Scientist: The target is an antitoxin Xre/MbcA/ParS-like middle domain-containing protein from Alphaproteobacteria.

Target sequence: MVADLAGKGERPLTDRPVDVSQGAGMGDLLDIGEGRRRLTAYAVSSRIEDWAGPVAGPAEIERTFGTKRSTLHDWQKRGAVIDLLKGERKHVFPLAQFVDGRPAKGMSDVARIIRNPRAAWQWLIQPKPSLGGTPLDQLKAGNIDRVVAAADLDFG

Starting minibinder: MKELTIDEKITYEELEKILRPPGEYYKNALEELSGNRKKFEEFLRNFFEKFYSDFKIIELSIISLKKKEKEVRFIAKLIKK

Co-folded model of the target and the binder:
Amino acid sequence: MVADLAGKGERPLTDRPVDVSQGAGMGDLLDIGEGRRRLTAYAVSSRIEDWAGPVAGPAEIERTFGTKRSTLHDWQKRGAVIDLLKGERKHVFPLAQFVDGRPAKGMSDVARIIRNPRAAWQWLIQPKPSLGGTPLDQLKAGNIDRVVAAADLDFG
Amino acid sequence: MKELTIDEKITYEELEKILRPPGEYYKNALEELSGNRKKFEEFLRNFFEKFYSDFKIIELSIISLKKKEKEVRFIAKLIKK
Repeated sequence: MVADLAGKGERPLTDRPVDVSQGAGMGDLLDIGEGRRRLTAYAVSSRIEDWAGPVAGPAEIERTFGTKRSTLHDWQKRGAVIDLLKGERKHVFPLAQFVDGRPAKGMSDVARIIRNPRAAWQWLIQPKPSLGGTPLDQLKAGNIDRVVAAADLDFG
Repeated sequence: MKELTIDEKITYEELEKILRPPGEYYKNALEELSGNRKKFEEFLRNFFEKFYSDFKIIELSIISLKKKEKEVRFIAKLIKK
């Protein structure tokens, strides 16, 4: 029955991929915990400032740029600004997206393609050889069509 | 630790190695799910609910799911209950 190990043992819980080894005889709850430990090792810093650049809440945006809270809220609803979730409930805004107190043009076009705010901001601030700089700098330079094409290529 | 963020672009093979307990693991489970973003997300959600039950899932998003490359990018944000 050597082929038995290759043929019969290959499918413990294969029709339930999330239920790891409970009752399979090869793993138990302690063994299942290894997956958590390994995946936790991929955890990144929770500090938004470590990767996103300077961020600010609505009150600081208003103090710095004069932008009313209602205007900022309207931009959020239209996808014209990127806001990142800090903790469970707090939304902060990367400052680099603002030009003269207004979001860089084309931000909503990028947000429609890259639907996740964290992924969108990471993409916007990472240099792209094909763009000769960051997508954000290209938006600020007025090259919206180039940025949208690059976003479609990467996420489309 | 109160907050945990995982933002990974990873092959199915490497993700399976991460999820492998000491003992038998489901070969090709992630490849089977690769044709269905919703089922892949459900798999990850069930994993986090079982193995991070002391955390609240604030975000779980499949950013990209590439069947040909056998690769996924996902974001999971968890906060301690």

Colleague: Every structure and outcome here is computed, and none is measured.

Scientist: What does p.Leu4His do, in the binder's first strand?

Colleague: Computed binding goes down, so the starting design stays. Leu4 rests against target Thr40 and Ala43, whereas the mutant has no reliable placement on the target. A polar ring probably suits that small patch less well than a greasy leucine.

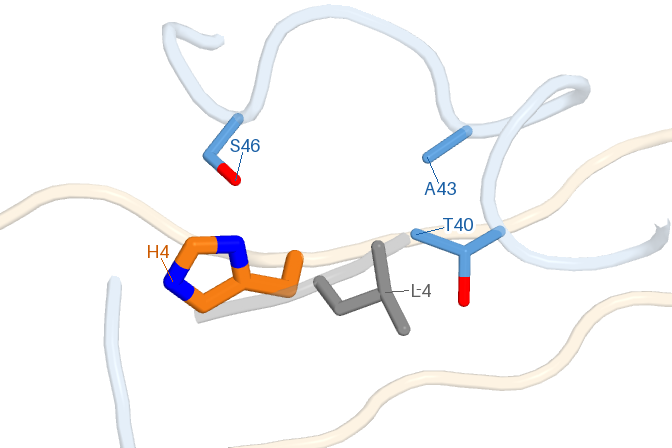
The p.Leu4His site with target Thr40, Ala43 and Ser46; close-ups show old side chains in gray, new ones in orange and target residues in blue. These views use one predicted model apiece and draw its polar contacts as dashes; some don't hold up in repeat predictions, and the text doesn't count them.

Scientist: And p.Leu15Val, in the first helix?

Colleague: It also sends computed binding down and is dropped. Leu15 has no lasting contact with the target, so contacts don't explain why the mutant's position becomes uncertain. Valine is shorter and less suited to helices, and may unsettle the binder's own fold.

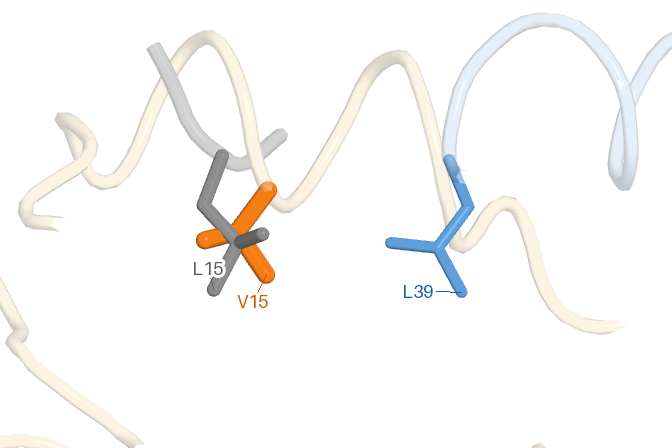
The p.Leu15Val site with target Leu39.

Scientist: What about p.Thr5Val, p.Pro22Ala, p.Phe51Val and p.Lys77Arg together?

Colleague: Computed binding goes up, making this the best design so far. In the first strand, Val5 keeps the backbone hydrogen bond to target Val44 but no longer packs against it. Ala22, in the first helix, gives up proline's faint touch on target Met26 and Gly27. Val51, in the third helix, keeps phenylalanine's packing on target Ile32 and backbone bond to Arg36, and now leans on Arg36 too.

In the third strand, Arg77 bonds to the backbone of target Leu85 and Gly87 as lysine did, and also lies against Arg118 despite their like charges. The binder shifts, and its Asp7 loses a salt bridge to Arg118. No single mutation can take the credit.

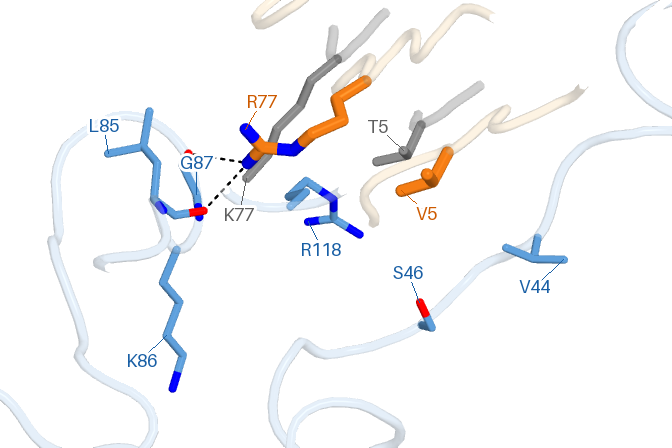
The p.Thr5Val and p.Lys77Arg sites with target Val44, Ser46, Leu85, Gly87 and Arg118.

Scientist: How does p.Arg73Ala fare, in the third strand?

Colleague: There is little change in computed binding, and Arg73 stays. Alanine cannot make arginine's hydrogen bond to target Gln122, and binder Arg77 stops packing against target Arg118. Both contacts appear dispensable here.

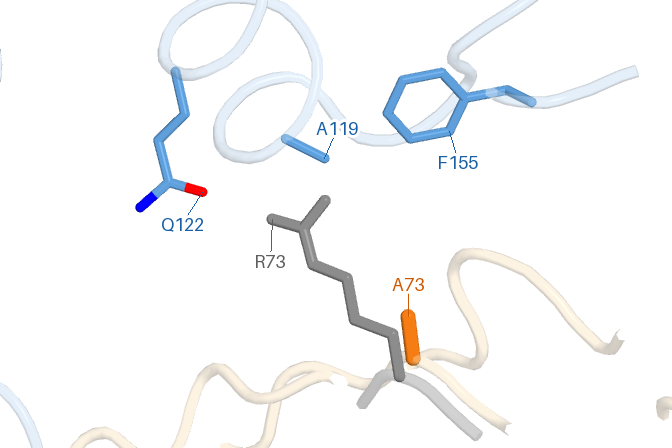
The p.Arg73Ala site with target Ala119, Gln122 and Phe155.

Scientist: What happens with p.Glu3Met, p.Glu24Asp, p.Asp54Ser and p.Phe55Val?

Colleague: Computed binding goes down, and none is kept. Met3 settles against target Gly87, which glutamate only grazed. Asp24 in a loop and Val55 in the second strand lose faint contacts with target Leu13 and Arg36, respectively. Ser54, also in a loop, lacks the charge for aspartate's salt bridge to Arg36. That loss is a plausible cause, but it isn't tested alone.

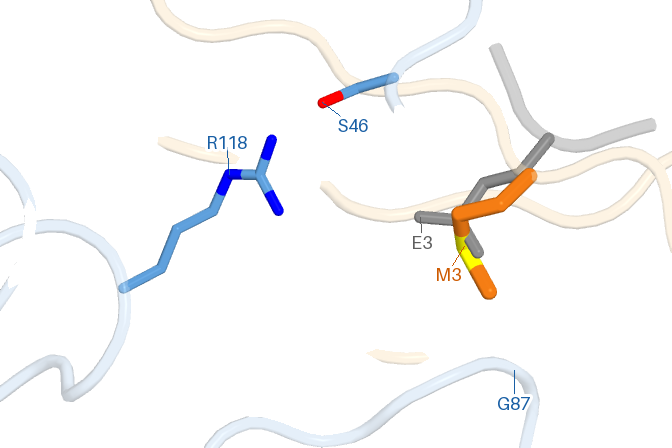
The p.Glu3Met site with target Ser46, Gly87 and Arg118.

Scientist: And the combination of p.Glu3Lys, p.Ile18Met, p.Val51Pro and p.Ser61Glu?

Colleague: Down goes computed binding, by a large margin, and the set is discarded. No dependable complex emerges. Beforehand, Ile18 packs against target Arg38, Leu39 and Tyr42, Val51 against Ile32 and Arg36, and Ser61 skims Asn116. Proline may distort the third helix, and Lys3 may repel nearby target Arg118, but the blame cannot be divided.

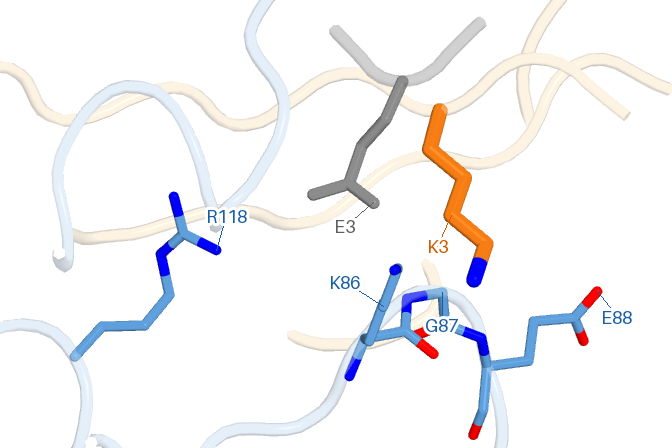
The p.Glu3Lys site with target Lys86, Gly87, Glu88 and Arg118.

Scientist: What does p.Glu59Trp do, in the second strand?

Colleague: Computed binding goes down sharply, so Glu59 remains. Glutamate hydrogen-bonds to target Asn116, while the tryptophan mutant finds no convincing fit. The bulky ring probably both forfeits that bond and crowds a polar spot.

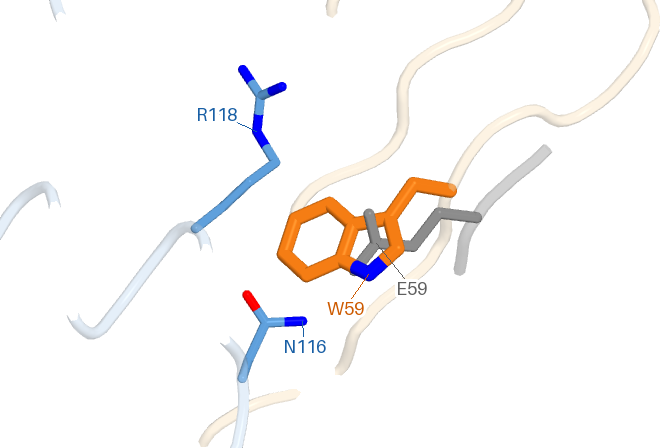
The p.Glu59Trp site with target Asn116 and Arg118.

Scientist: How about p.Ile18Phe, in the first helix?

Colleague: Computed binding holds about level, and isoleucine stays. Phenylalanine covers the same target residues, Arg38, Leu39 and Tyr42, and binder Arg20 picks up a contact with target Leu30. This patch seems to accept either hydrophobic shape without rewarding the extra size.

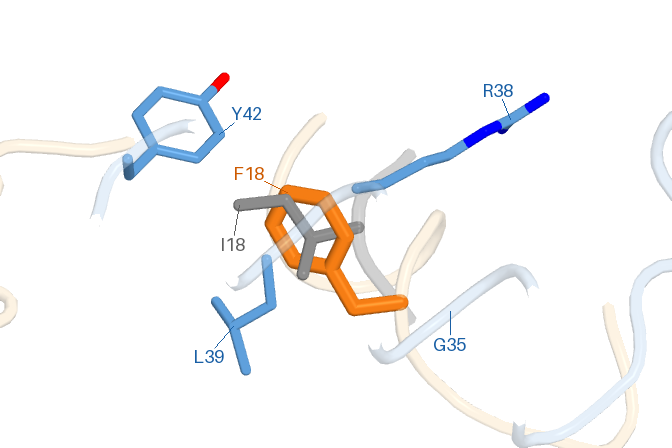
The p.Ile18Phe site with target Gly35, Arg38, Leu39 and Tyr42.

Scientist: And p.Glu8Tyr, in the first strand?

Colleague: It leaves computed binding much the same and isn't adopted. Glu8 lies against target Tyr42; tyrosine does too, adding a hydrogen bond to it and packing on Leu39. But the binder moves, and its Ile18 loses Tyr42 while its Ile6 loses target Ala43. The gains and losses may cancel.

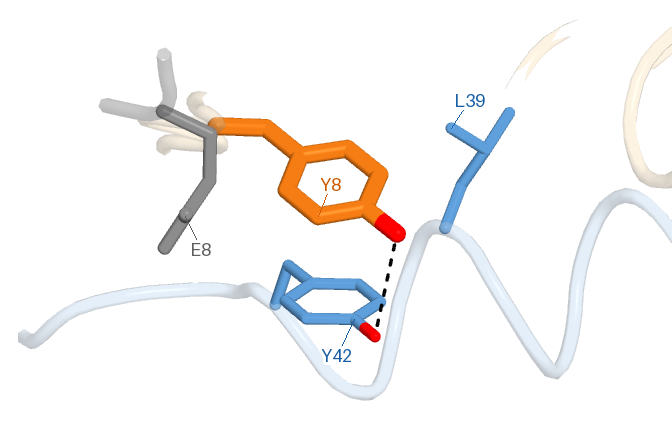
The p.Glu8Tyr site with target Leu39 and Tyr42.

Scientist: What comes of p.Glu3Leu, near the start of that strand?

Colleague: Computed binding barely moves, so Glu3 stays. Leucine packs against target Ser46, which glutamate only brushes. Binder Val5 gains contact with target Val44 and Ser46, while binder Lys56 stops packing on target Glu88. In this design, the negative charge at position 3 appears replaceable.

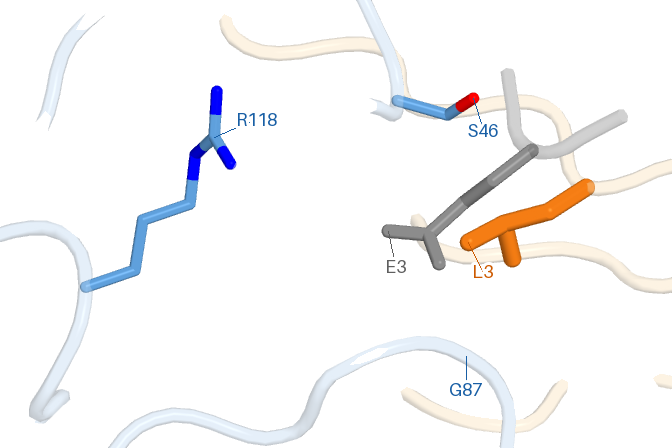
The p.Glu3Leu site with target Ser46, Gly87 and Arg118.

Scientist: What about p.Ile63Lys, in the second strand?

Colleague: Computed binding goes down a long way, and the mutant is rejected. Ile63 nestles against target Asn116, Ala119 and Phe155; with lysine, the binder has no trustworthy position. Burying a charge against alanine and phenylalanine is costly, which likely explains the fall.

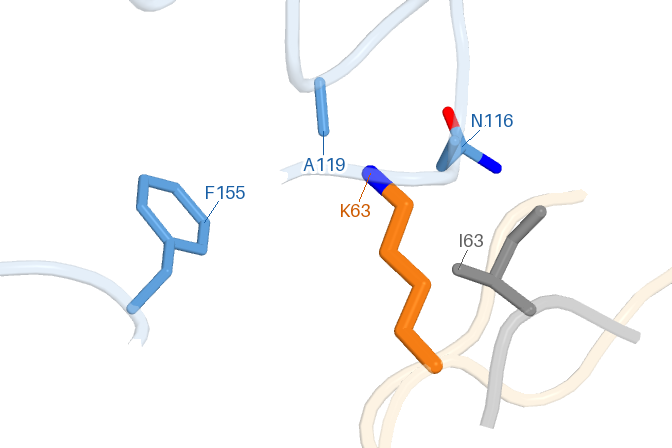
The p.Ile63Lys site with target Asn116, Ala119 and Phe155.

Scientist: Back in the first strand, what does p.Glu8Gln do?

Colleague: Computed binding is essentially unchanged, and glutamate stays. Glutamine has nearly the same shape and rests on target Tyr42 just as glutamate does, so that contact doesn't seem to need a negative charge.

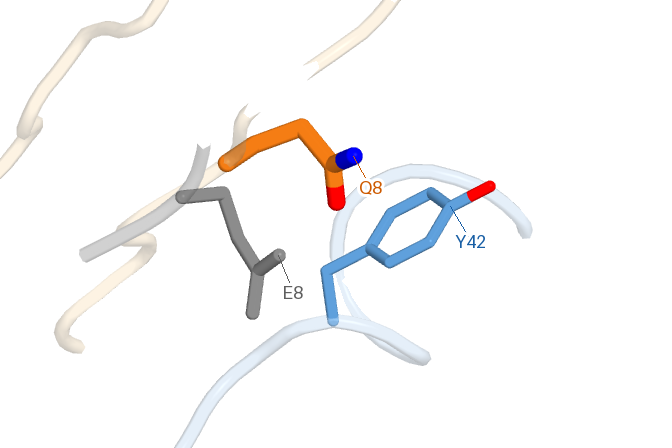
The p.Glu8Gln site with target Tyr42.

Scientist: And p.Lys17Gly, in the first helix?

Colleague: Again computed binding stays about level, and Lys17 is retained. Its hydrogen bond to target Arg38 comes from the binder's backbone, so glycine makes it too. That is probably why losing the side chain matters so little.

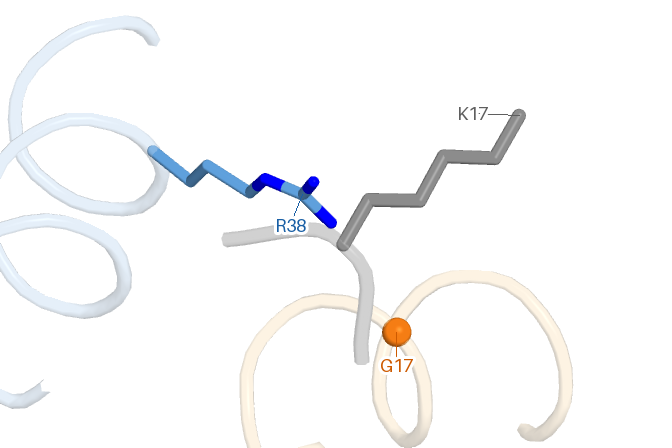
The p.Lys17Gly site with target Arg38.

Scientist: How does p.Phe47Trp fare, in the third helix?

Colleague: It makes no real difference to computed binding and isn't kept. Phe47 packs on target Leu39, and the larger tryptophan reaches Gly35 as well. Binder Tyr52 loses its own contact with Leu39, though, so the bigger ring may simply redistribute the packing.

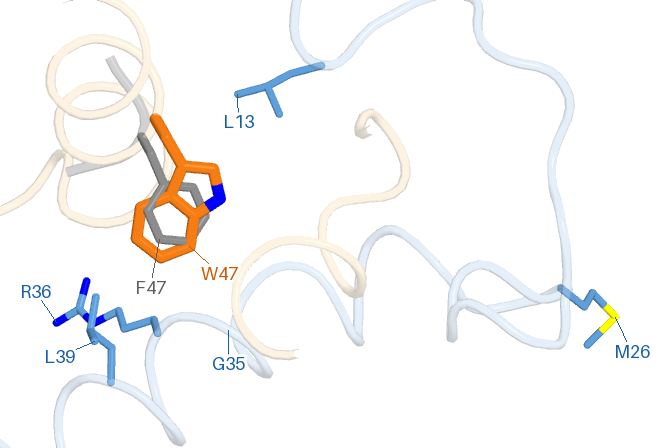
The p.Phe47Trp site with target Leu13, Met26, Gly35, Arg36 and Leu39.

Scientist: What about p.Val51Leu, a turn further along?

Colleague: Computed binding is about the same, so valine stays. Leucine keeps the packing and backbone bond with target Arg36 but trades Ile32 for Gly35, and binder Phe47 comes away from target Leu39. Either aliphatic side chain seems to serve here.

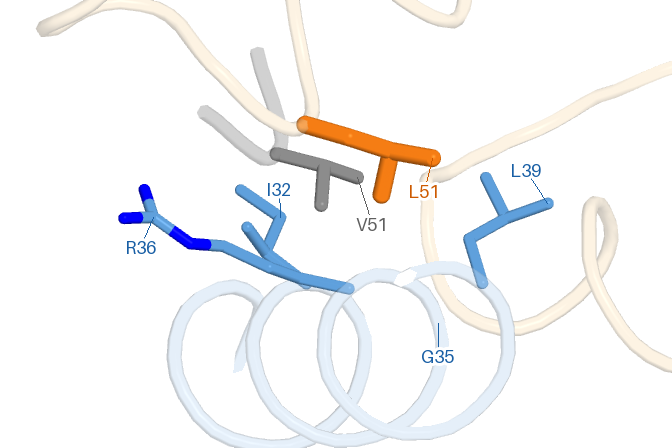
The p.Val51Leu site with target Ile32, Gly35, Arg36 and Leu39.

Scientist: What does p.Tyr26Asn do, in the loop after the first helix?

Colleague: Computed binding goes up, and this becomes the best design so far. Binder Tyr26 packs against target Gly25 and Met26 and hydrogen-bonds to the Gly25 backbone, whereas asparagine makes no persistent contact. Those losses don't explain the gain. The binder shifts, so perhaps removing the ring lets it sit better elsewhere.

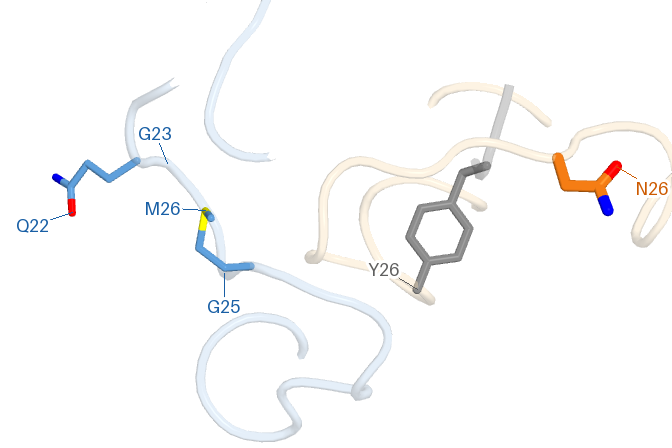
The p.Tyr26Asn site with target Gln22, Gly23, Gly25 and Met26.

Scientist: And p.Glu3Asn, in the first strand?

Colleague: This time computed binding goes down, and Glu3 is kept. In the best design so far, Glu3 forms a salt bridge with target Arg118. Shorter, neutral asparagine only skims target Ser46, and binder Glu14 loses a hydrogen bond to target Tyr42. The missing bridge may matter, but leucine was tolerated before that bridge formed, so any need for the charge probably depends on how the binder sits.

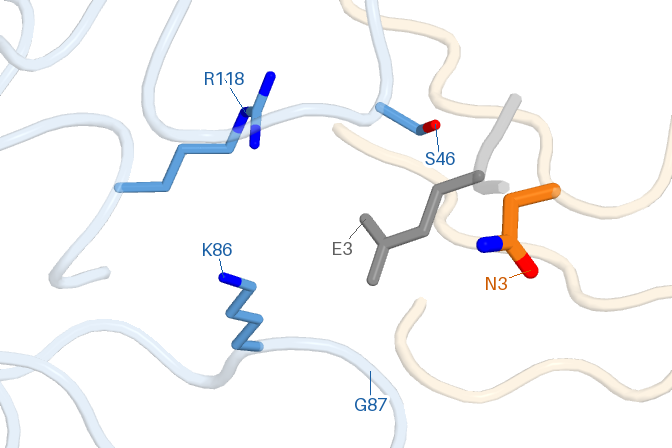
The p.Glu3Asn site with target Ser46, Lys86, Gly87 and Arg118.

Scientist: What happens with p.Glu8Arg, in the same strand?

Colleague: Up goes computed binding, and the mutation is carried forward. Arginine lies against target Tyr42, as glutamate did. As the binder shifts, its Glu3 packs on target Ser46 and its Val5 on Val44 and Ser46, while its Lys80 moves away from the like charge of target Arg36. Arginine's positive end could favor the tyrosine ring in a way glutamine and tyrosine cannot. That is an inference, especially since those were tried before p.Tyr26Asn.

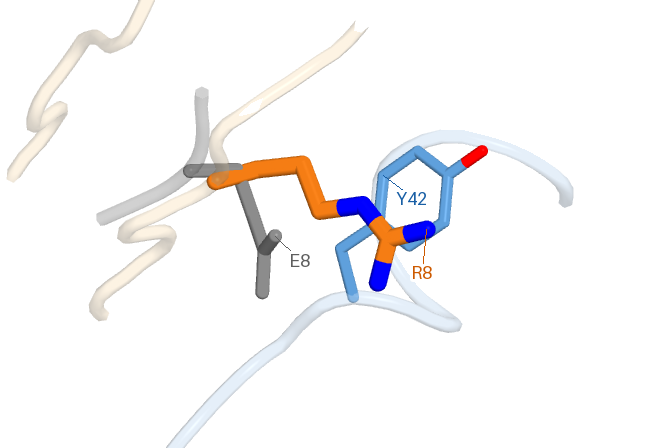
The p.Glu8Arg site with target Tyr42.

Scientist: Which design comes out best overall?

Colleague: The one combining p.Thr5Val, p.Glu8Arg, p.Pro22Ala, p.Tyr26Asn, p.Phe51Val and p.Lys77Arg. Its computed binding is far above the starting design's, and its interface is predicted with confidence.

Final sequence: MKELVIDRKITYEELEKILRPAGEYNKNALEELSGNRKKFEEFLRNFFEKVYSDFKIIELSIISLKKKEKEVRFIARLIKK

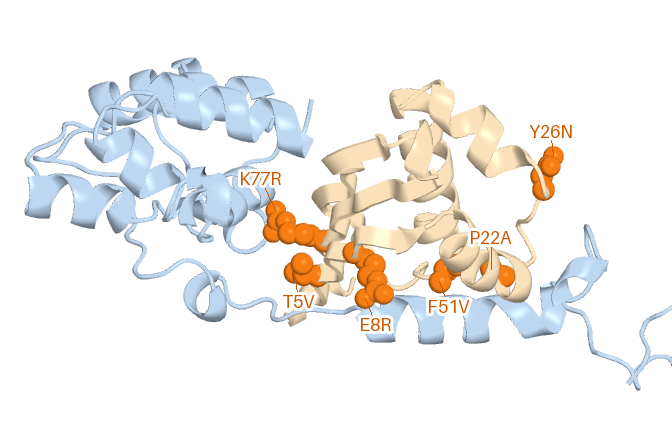
The whole final complex, with the target in pale blue, the binder in pale orange and side chains that differ from the start as orange spheres.

Scientist: So what does this target want from a binder?

Colleague: The predictions favor hydrophobic cover for the target helix around Leu39, supplied by binder Ile6, Ile18, Phe47, Phe48 and Tyr52, with Val51 against target Arg36. Larger side chains at 18, 47 and 51 bring no clear gain. They also favor a hydrophobic residue at binder position 63, against target Ala119 and Phe155. Along the first strand, they favor leucine over histidine at 4, a backbone bond from position 5 to target Val44, and arginine at 8 beside target Tyr42.

Polar contacts complete the modelled interface. Binder Glu59 bonds to target Asn116, binder Arg77 to the backbone of target Leu85 and Gly87, and binder Asp54 and Lys56 form salt bridges with target Arg36 and Glu88, respectively. Of these, only Glu59 is tested alone.

The predictions disfavor lysine at 63, tryptophan at 59, asparagine at 3 and valine at 15, even though position 15 has no steady target contact. At 26 they prefer a small polar residue to tyrosine, although the ring touches more of the target.